Biochemist: The target is a peptidase M24 domain-containing protein from Bacillales, with the sequence MLFDLGVIVDGYCSDITRTFIYQEASEKQKDIYQTVLNAEMAALEMSKPGVRIGDLDLKARGLISEAGYGEYFPHRLGHGLGISVHEFPSMSQANDDLLQEGMVYTIEPGIYVPGVGGVRIEDDVLITADGPVTLTNYPKELTIIK

The starting minibinder is RPIVFRFRAPRPPEVWVRHSSTGVRLSGVRLRRDADGVYVLELDPAAVPAGEPLELTIRVDADGRIDLENLV

The predicted pose of the binder on its target:
């Protein structure tokens, strides 16, 4: 079967991550996946000019913590993309800088539970005057292979 | 039979596949481009237990004007 992973590059570097589960998924794995997906979508939805960058991380981290997985989200929400080094801006809870039109960055929450597995879903976002535009085009719902 | 992902990218991508349970890179991963320009990523299922979550990352570099560090 052909899956069209839409990697759209318009003068920017592009990163996409999807998590797949082979043959079968436990109810716990499905819950972890949906939690990551909800967190990724919530951070995407609030992305607009004037929003504090750290609040994106806190939103995703808050949802993950409310679901009981807070200790299992070990990294920052994302990082900047473009012709500059990918470390700027850092999409971490400590970053007080505000989102501006034209910024491109990743949103990539993850939950990693020892003995159960991990999930990370990553998309690239461009901030426009009208809000966020997702640059990576691939379905986000869980795909179980075979 | 190999696990197969097919995708399109505007430029040759870098691809990483990991066991998301451990963070370890999957061995035996092959990437090729078919006659229609579709990238075909093949994984050996012998290394993948049932229920194993796999993390697939695809990165496309900018128009060659900068180098990006690998996501690791």
């Amino acid at each position: 079967m052909l899956f069209d992973l839409g990697v759209i590059v318009d003068g920017y570097c592009s990163d996409i991550t999807r998590t797949f589960i082979y043959q079968e998924a436990s109810e716990k794995q499905k819950d972890i996946y949906q939690t990551v997906l909800n967190a990724e979508m919530a951070a995407l939805e609030m992305s607009k000019p004037g929003v504090r960058i750290g609040d994106l991380d806190l939103k995703a981290r808050g949802l993950i913590s409310e679901a009981g997985y807070g200790e299992y989200f070990p990294h920052r929400l994302g990082h900047g993309l473009g012709i500059s080094v990918h470390e700027f801006p850092s999409m971490s809870q400590a970053n007080d800088d505000l989102l501006q039109e034209g910024m491109v960055y990743t949103i990539e929450p993850g939950i990693y539970v020892p003995g159960v597995g991990g999930v990370r879903i990553e998309d690239d976002v461009l901030i426009t005057a009208d809000g966020p535009v997702t640059l990576t085009n691939y379905p986000k719902e869980l795909t179980i292979i075979k | 039979r190999p696990i197969v992902f097919r995708f399109r990218a505007p430029r040759p991508p870098e691809v990483w596949v990991r066991h998301s349970s451990t963070g370890v890179r999957l061995s035996g991963v092959r990437l090729r481009r078919d006659a229609d320009g579709v990238y075909v990523l093949e994984l050996d299922p012998a290394a993948v237990p049932a229920g194993e979550p796999l993390e697939l990352t695809i990165r496309v570099d900018a128009d060659g004007r900068i180098d990006l560090e690998n996501l690791v």

Where do they meet?

Structural biologist: Binder residues 54 to 60 pair, backbone to backbone, with the target strand from Ser14 to Phe20, while binder Ile3 and Phe5 lie against target Tyr22, Phe20 and Ile145. All structures here are predicted, and each verdict on binding is computed from them, not measured.

Biochemist: The first round combines S20L and A62Y in the binder. What do those positions touch?

Structural biologist: Ser20 hydrogen-bonds to the backbone of target Gly118, and Ala62 grazes target Tyr12 and Cys13. The pair comes out far behind in the prediction, with no reliable pose. Losing the hydroxyl or crowding a loop with tyrosine could each be responsible.

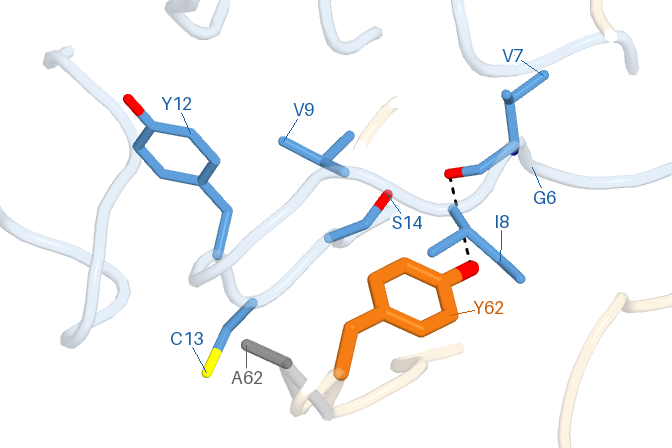
Close-up of A62Y near target Tyr12, Cys13 and Ser14, with the old side chain gray, the new one orange and target residues blue. Each close-up shows one of several predicted models, with close polar atoms joined by dashes; only those that persist from model to model count as bonds in the text.

Biochemist: What about I58V with D63L?

Structural biologist: Ile58 packs against target Leu5 and Ile16, pairing with the latter's backbone, while Asp63 has no lasting contact. The predicted effect is positive, making this the best design so far. Val58 keeps only the Ile16 contacts and Leu63 has no stable partner, so the contacts don't explain the gain.

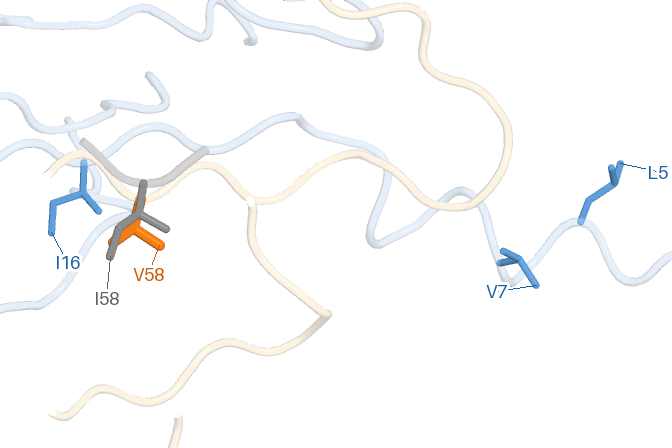
Close-up of I58V with target Leu5, Val7 and Ile16.

Biochemist: On that background, what does F7I do?

Structural biologist: Phe7 now only brushes target Tyr138. The variant comes out ahead in the prediction, and Ile7 is carried forward. It makes no consistent contact itself, but the pose shifts: binder Pro10 meets target Ile8, Arg11 forms a salt bridge with target Asp10, and Val17 reaches target Phe20. Removing the ring may let the binder settle more closely.

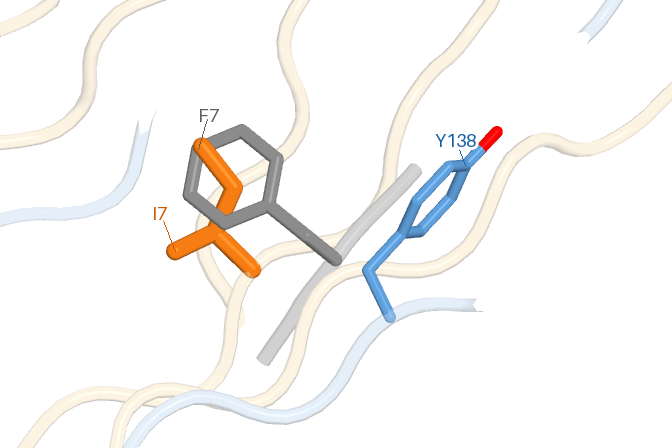
Close-up of F7I with target Tyr138.

Biochemist: And L63R?

Structural biologist: In the current pose, Leu63 nestles among target Val9, Tyr12, Val104 and Leu135, with a backbone hydrogen bond to Val9. Arginine falls behind in the prediction, so leucine stays. Those contacts all disappear, probably because this greasy pocket cannot compensate for burying a charge.

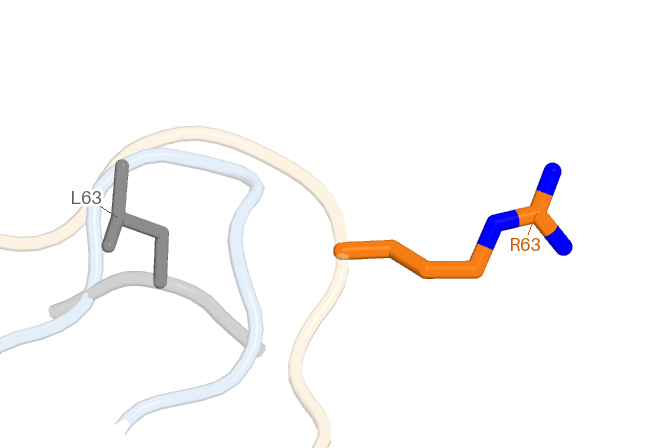
Close-up of L63R, with the old binder laid onto the new pose.

Biochemist: How does I3A fare?

Structural biologist: Ile3 rests on target Tyr22 and Ile145. The predicted effect is strongly negative. Alanine keeps Ile145 but loses Tyr22, and the pose moves, with binder Val4 pairing against the target's N-terminus. A methyl group seems too small to span both hydrophobic partners.

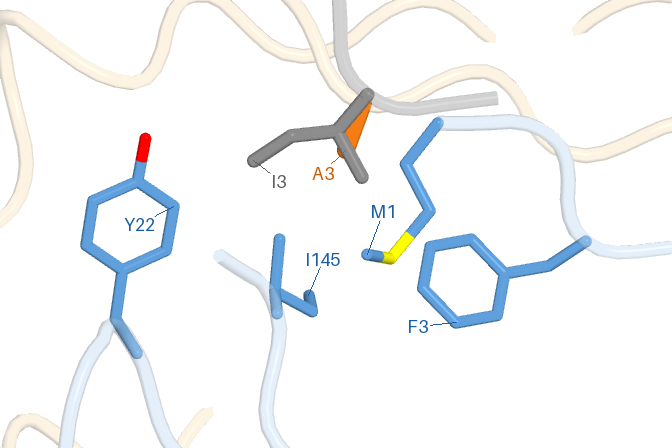
Close-up of I3A with target Met1, Phe3, Tyr22 and Ile145.

Biochemist: What happens with L63H?

Structural biologist: This replaces the leucine in the pocket by target Val9 and Leu135, and it comes out behind in the prediction. His63 finds no lasting partner, and the binder shifts. A flat, polar ring is likely a poor match for that cavity.

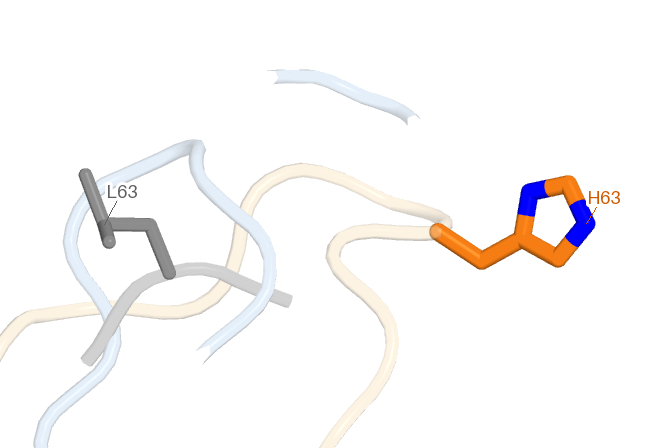
Close-up of L63H, with the old binder laid onto the new pose.

Biochemist: Does the reversal V58I matter?

Structural biologist: Val58 touches target Ile16 through both backbone and side chain. The prediction is essentially unchanged, and valine stays. Isoleucine makes the same contacts, so either beta-branched residue appears to suit this strand. That hints that D63L drove the earlier paired gain, although the background has since changed.

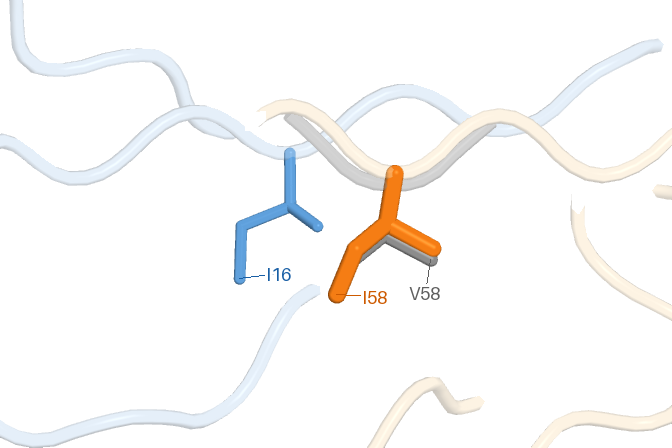
Close-up of V58I with target Ile16.

Biochemist: Next is N70H.

Structural biologist: Asn70 lies against target Tyr138 and Ile145. Histidine comes out ahead in the prediction and joins the best design so far. It keeps both neighbors and adds target Thr143, plausibly because a ring covers more of this surface than an amide does.

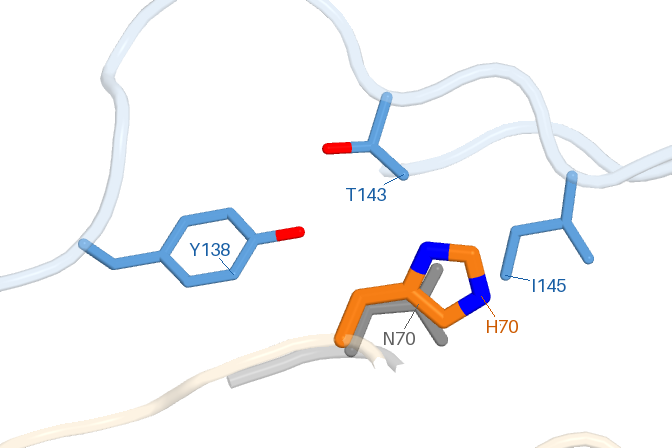
Close-up of N70H with target Tyr138, Thr143 and Ile145.

Biochemist: What of G51A?

Structural biologist: The backbone of Gly51 hydrogen-bonds to target Tyr22 and Gln29. The predicted effect is neutral, so glycine remains. Alanine preserves both bonds, and its methyl apparently neither obstructs nor contributes.

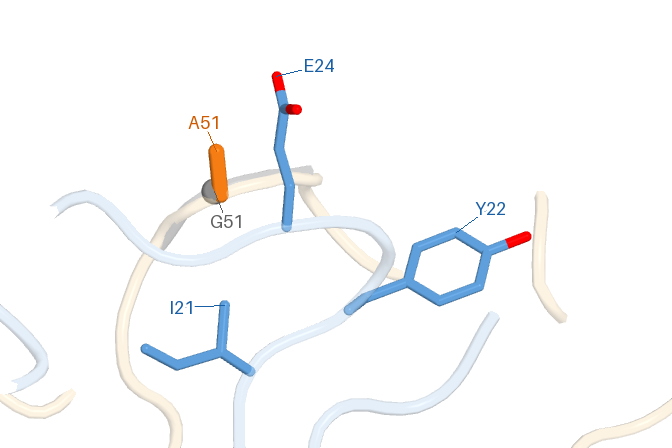
Close-up of G51A with target Ile21, Tyr22 and Glu24.

Biochemist: And L68Y?

Structural biologist: Leu68 sits against target Ile16 and Tyr138, and its backbone bonds to target Asn137. The prediction puts tyrosine far behind. Tyr68 holds none of these contacts, the pose changes, and binder Phe5 loses target Tyr138 and Ile145. The longer, rigid side chain probably cannot fit the leucine's space.

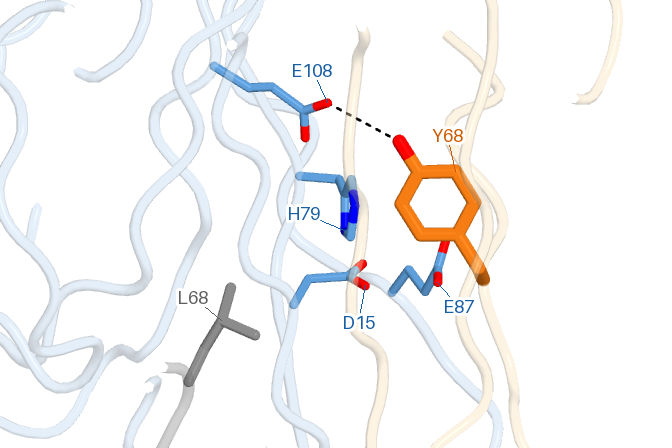
Close-up of L68Y with target Asp15, His79, Glu87 and Glu108, the old binder laid onto the new pose.

Biochemist: How about L56W?

Structural biologist: Leu56 pairs with the backbone of target Arg18 and leans on target Phe20. Here the predicted effect is negative by a wide margin. Tryptophan actually touches more, adding packing with target Arg18 and Tyr138, but binder Phe5, Ala62 and Ile66 each lose a contact. Its bulk may pry the neighboring interface apart.

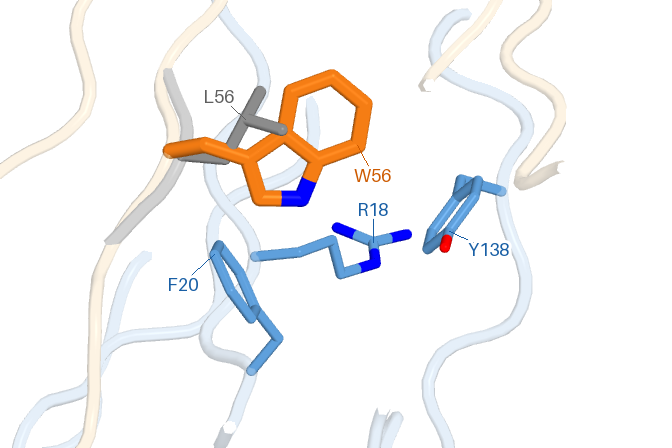
Close-up of L56W with target Arg18, Phe20 and Tyr138.

Biochemist: Then V17F together with L56R?

Structural biologist: Val17 and Leu56 both contact target Phe20. This variant comes out well behind in the prediction, and no convincing complex forms. Added bulk at 17 or a buried charge at 56 might disrupt that cluster, but the round cannot separate them.

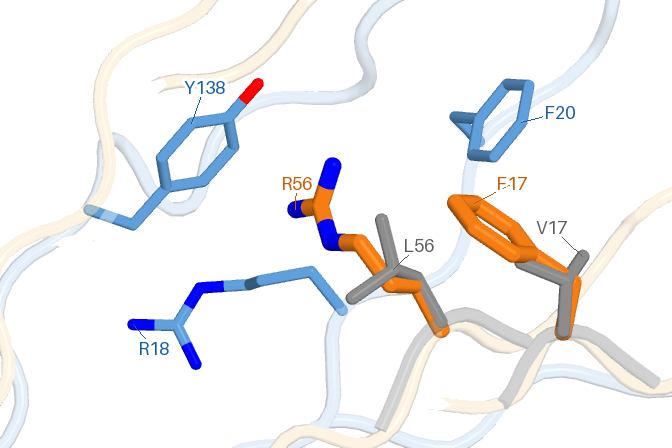
Close-up of L56R and V17F with target Arg18, Phe20 and Tyr138.

Biochemist: What follows from L63D with I66T?

Structural biologist: Leu63 fills its pocket, now touching target Phe3 too. Ile66 packs against target Ser14, Ile16 and Thr136, with backbone bonds to target Leu135 and Asn137. The predicted effect is negative. Neither replacement stays in contact, and the pose shifts. Both put polar groups where hydrocarbon fitted, so either could contribute.

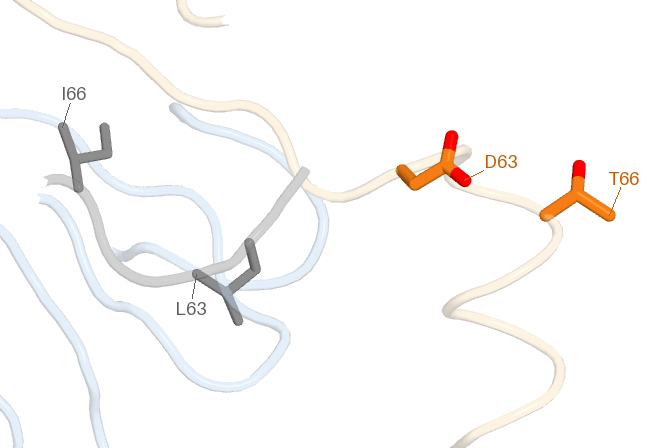
Close-up of L63D and I66T, with the old binder laid onto the new pose.

Biochemist: And I66Y alone?

Structural biologist: Ile66 lies between the target's Ile16 strand and Thr136 loop. Tyrosine comes out behind in the prediction. Both the packing and the backbone bonds vanish as the binder moves, suggesting that this groove favors a compact aliphatic side chain.

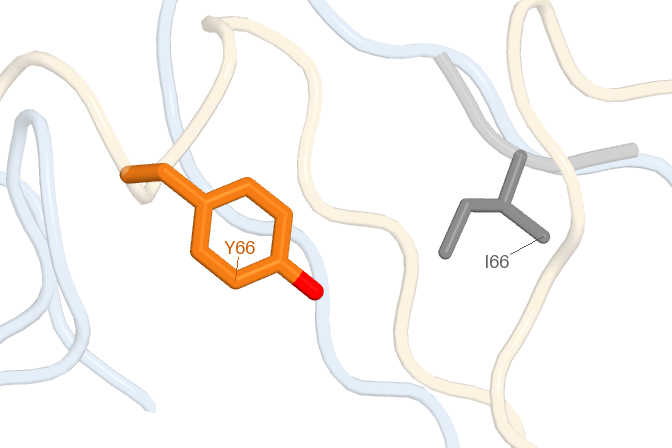
Close-up of I66Y, with the old binder laid onto the new pose.

Biochemist: What does L63V do?

Structural biologist: It shortens the leucine that contacts target Phe3, Val9, Tyr12, Val104 and Leu135. The predicted effect is sharply negative. Valine loses the pocket, and binder Ile66 loses its bond to target Leu135. Hydrophobicity alone seems insufficient: leucine's reach and shape probably matter too.

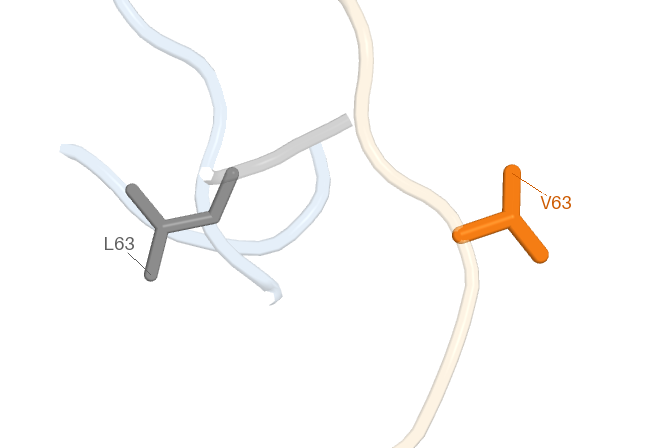
Close-up of L63V, with the old binder laid onto the new pose.

Biochemist: How does L56Q compare?

Structural biologist: Leu56, again, has the backbone bond to target Arg18 and the side-chain contact with target Phe20. Glutamine lands far behind in the prediction. The bond survives but the packing does not. Taken with tryptophan, this suggests the position needs both nonpolar character and moderate size.

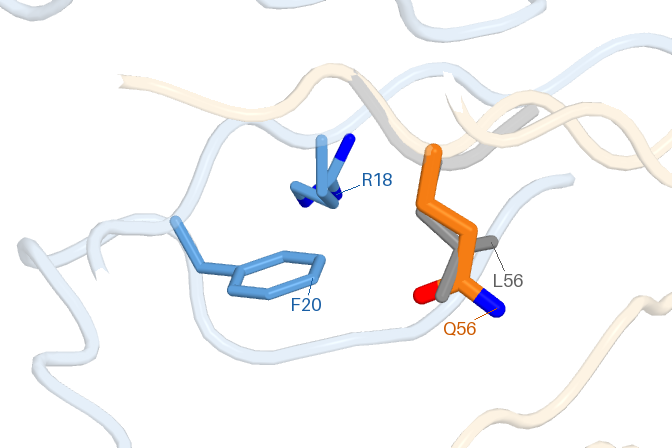
Close-up of L56Q with target Arg18 and Phe20.

Biochemist: And A50L with L56K?

Structural biologist: Ala50 touches target Gln23, and Leu56 target Phe20. The pair comes out far behind in the prediction, without a dependable pose. A charge at 56 is a plausible cause, given the other substitutions there, but A50L cannot be excluded.

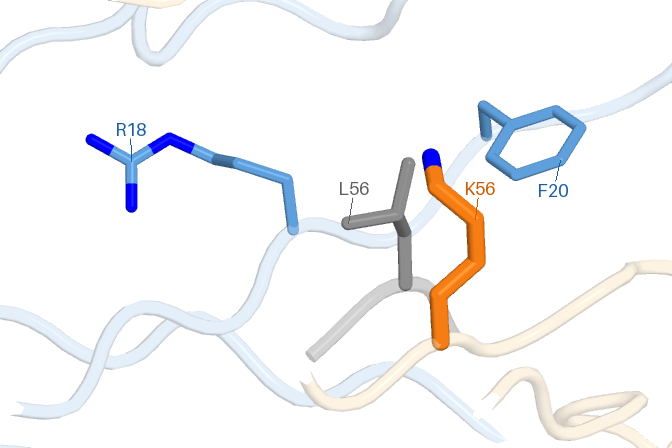
Close-up of L56K with target Arg18 and Phe20, the variant laid onto the earlier design's pose.

Biochemist: Which design is best overall?

Structural biologist: The one carrying F7I, I58V, D63L and N70H, which comes out far ahead of the start in the prediction, with a confidently modelled interface. Its sequence is RPIVFRIRAPRPPEVWVRHSSTGVRLSGVRLRRDADGVYVLELDPAAVPAGEPLELTVRVDALGRIDLEHLV

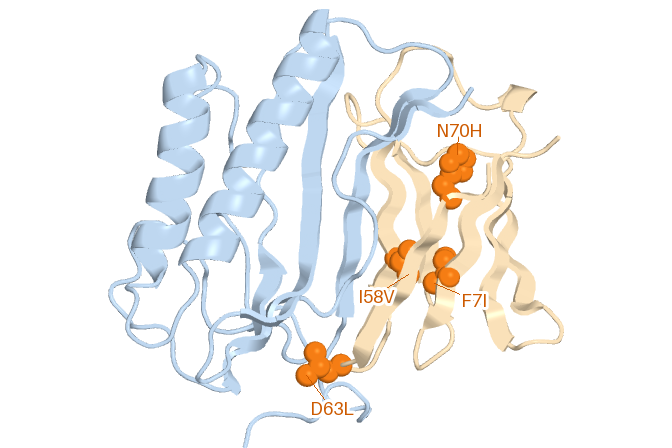
The whole final complex, target pale blue and binder pale orange, with side chains that differ from the start as orange spheres.

Biochemist: So what does this target want from a binder?

Structural biologist: The predictions favor backbone pairing along two target segments, Ser14 to Phe20 and Leu135 to Asn137, supported by well-fitted aliphatic side chains. In the binder, that means Leu56 against target Phe20, valine or isoleucine at 58 against target Ile16, Leu63 in the pocket around target Val9 and Leu135, and Ile66 and Leu68 beside target Ile16. Ile3 should span target Tyr22 and Ile145, with His70 covering target Tyr138 and Thr143. Salt bridges from binder Arg11, Glu55 and Arg59 to target Asp10, Arg120 and Asp15 complete the modelled interface, though no round tests them directly.

The predictions disfavor large aromatics at 56, 66 and 68, polar or charged residues at 56 and 63, and shorter side chains at 3 and 63. At 7, they prefer isoleucine to phenylalanine, even without a direct contact.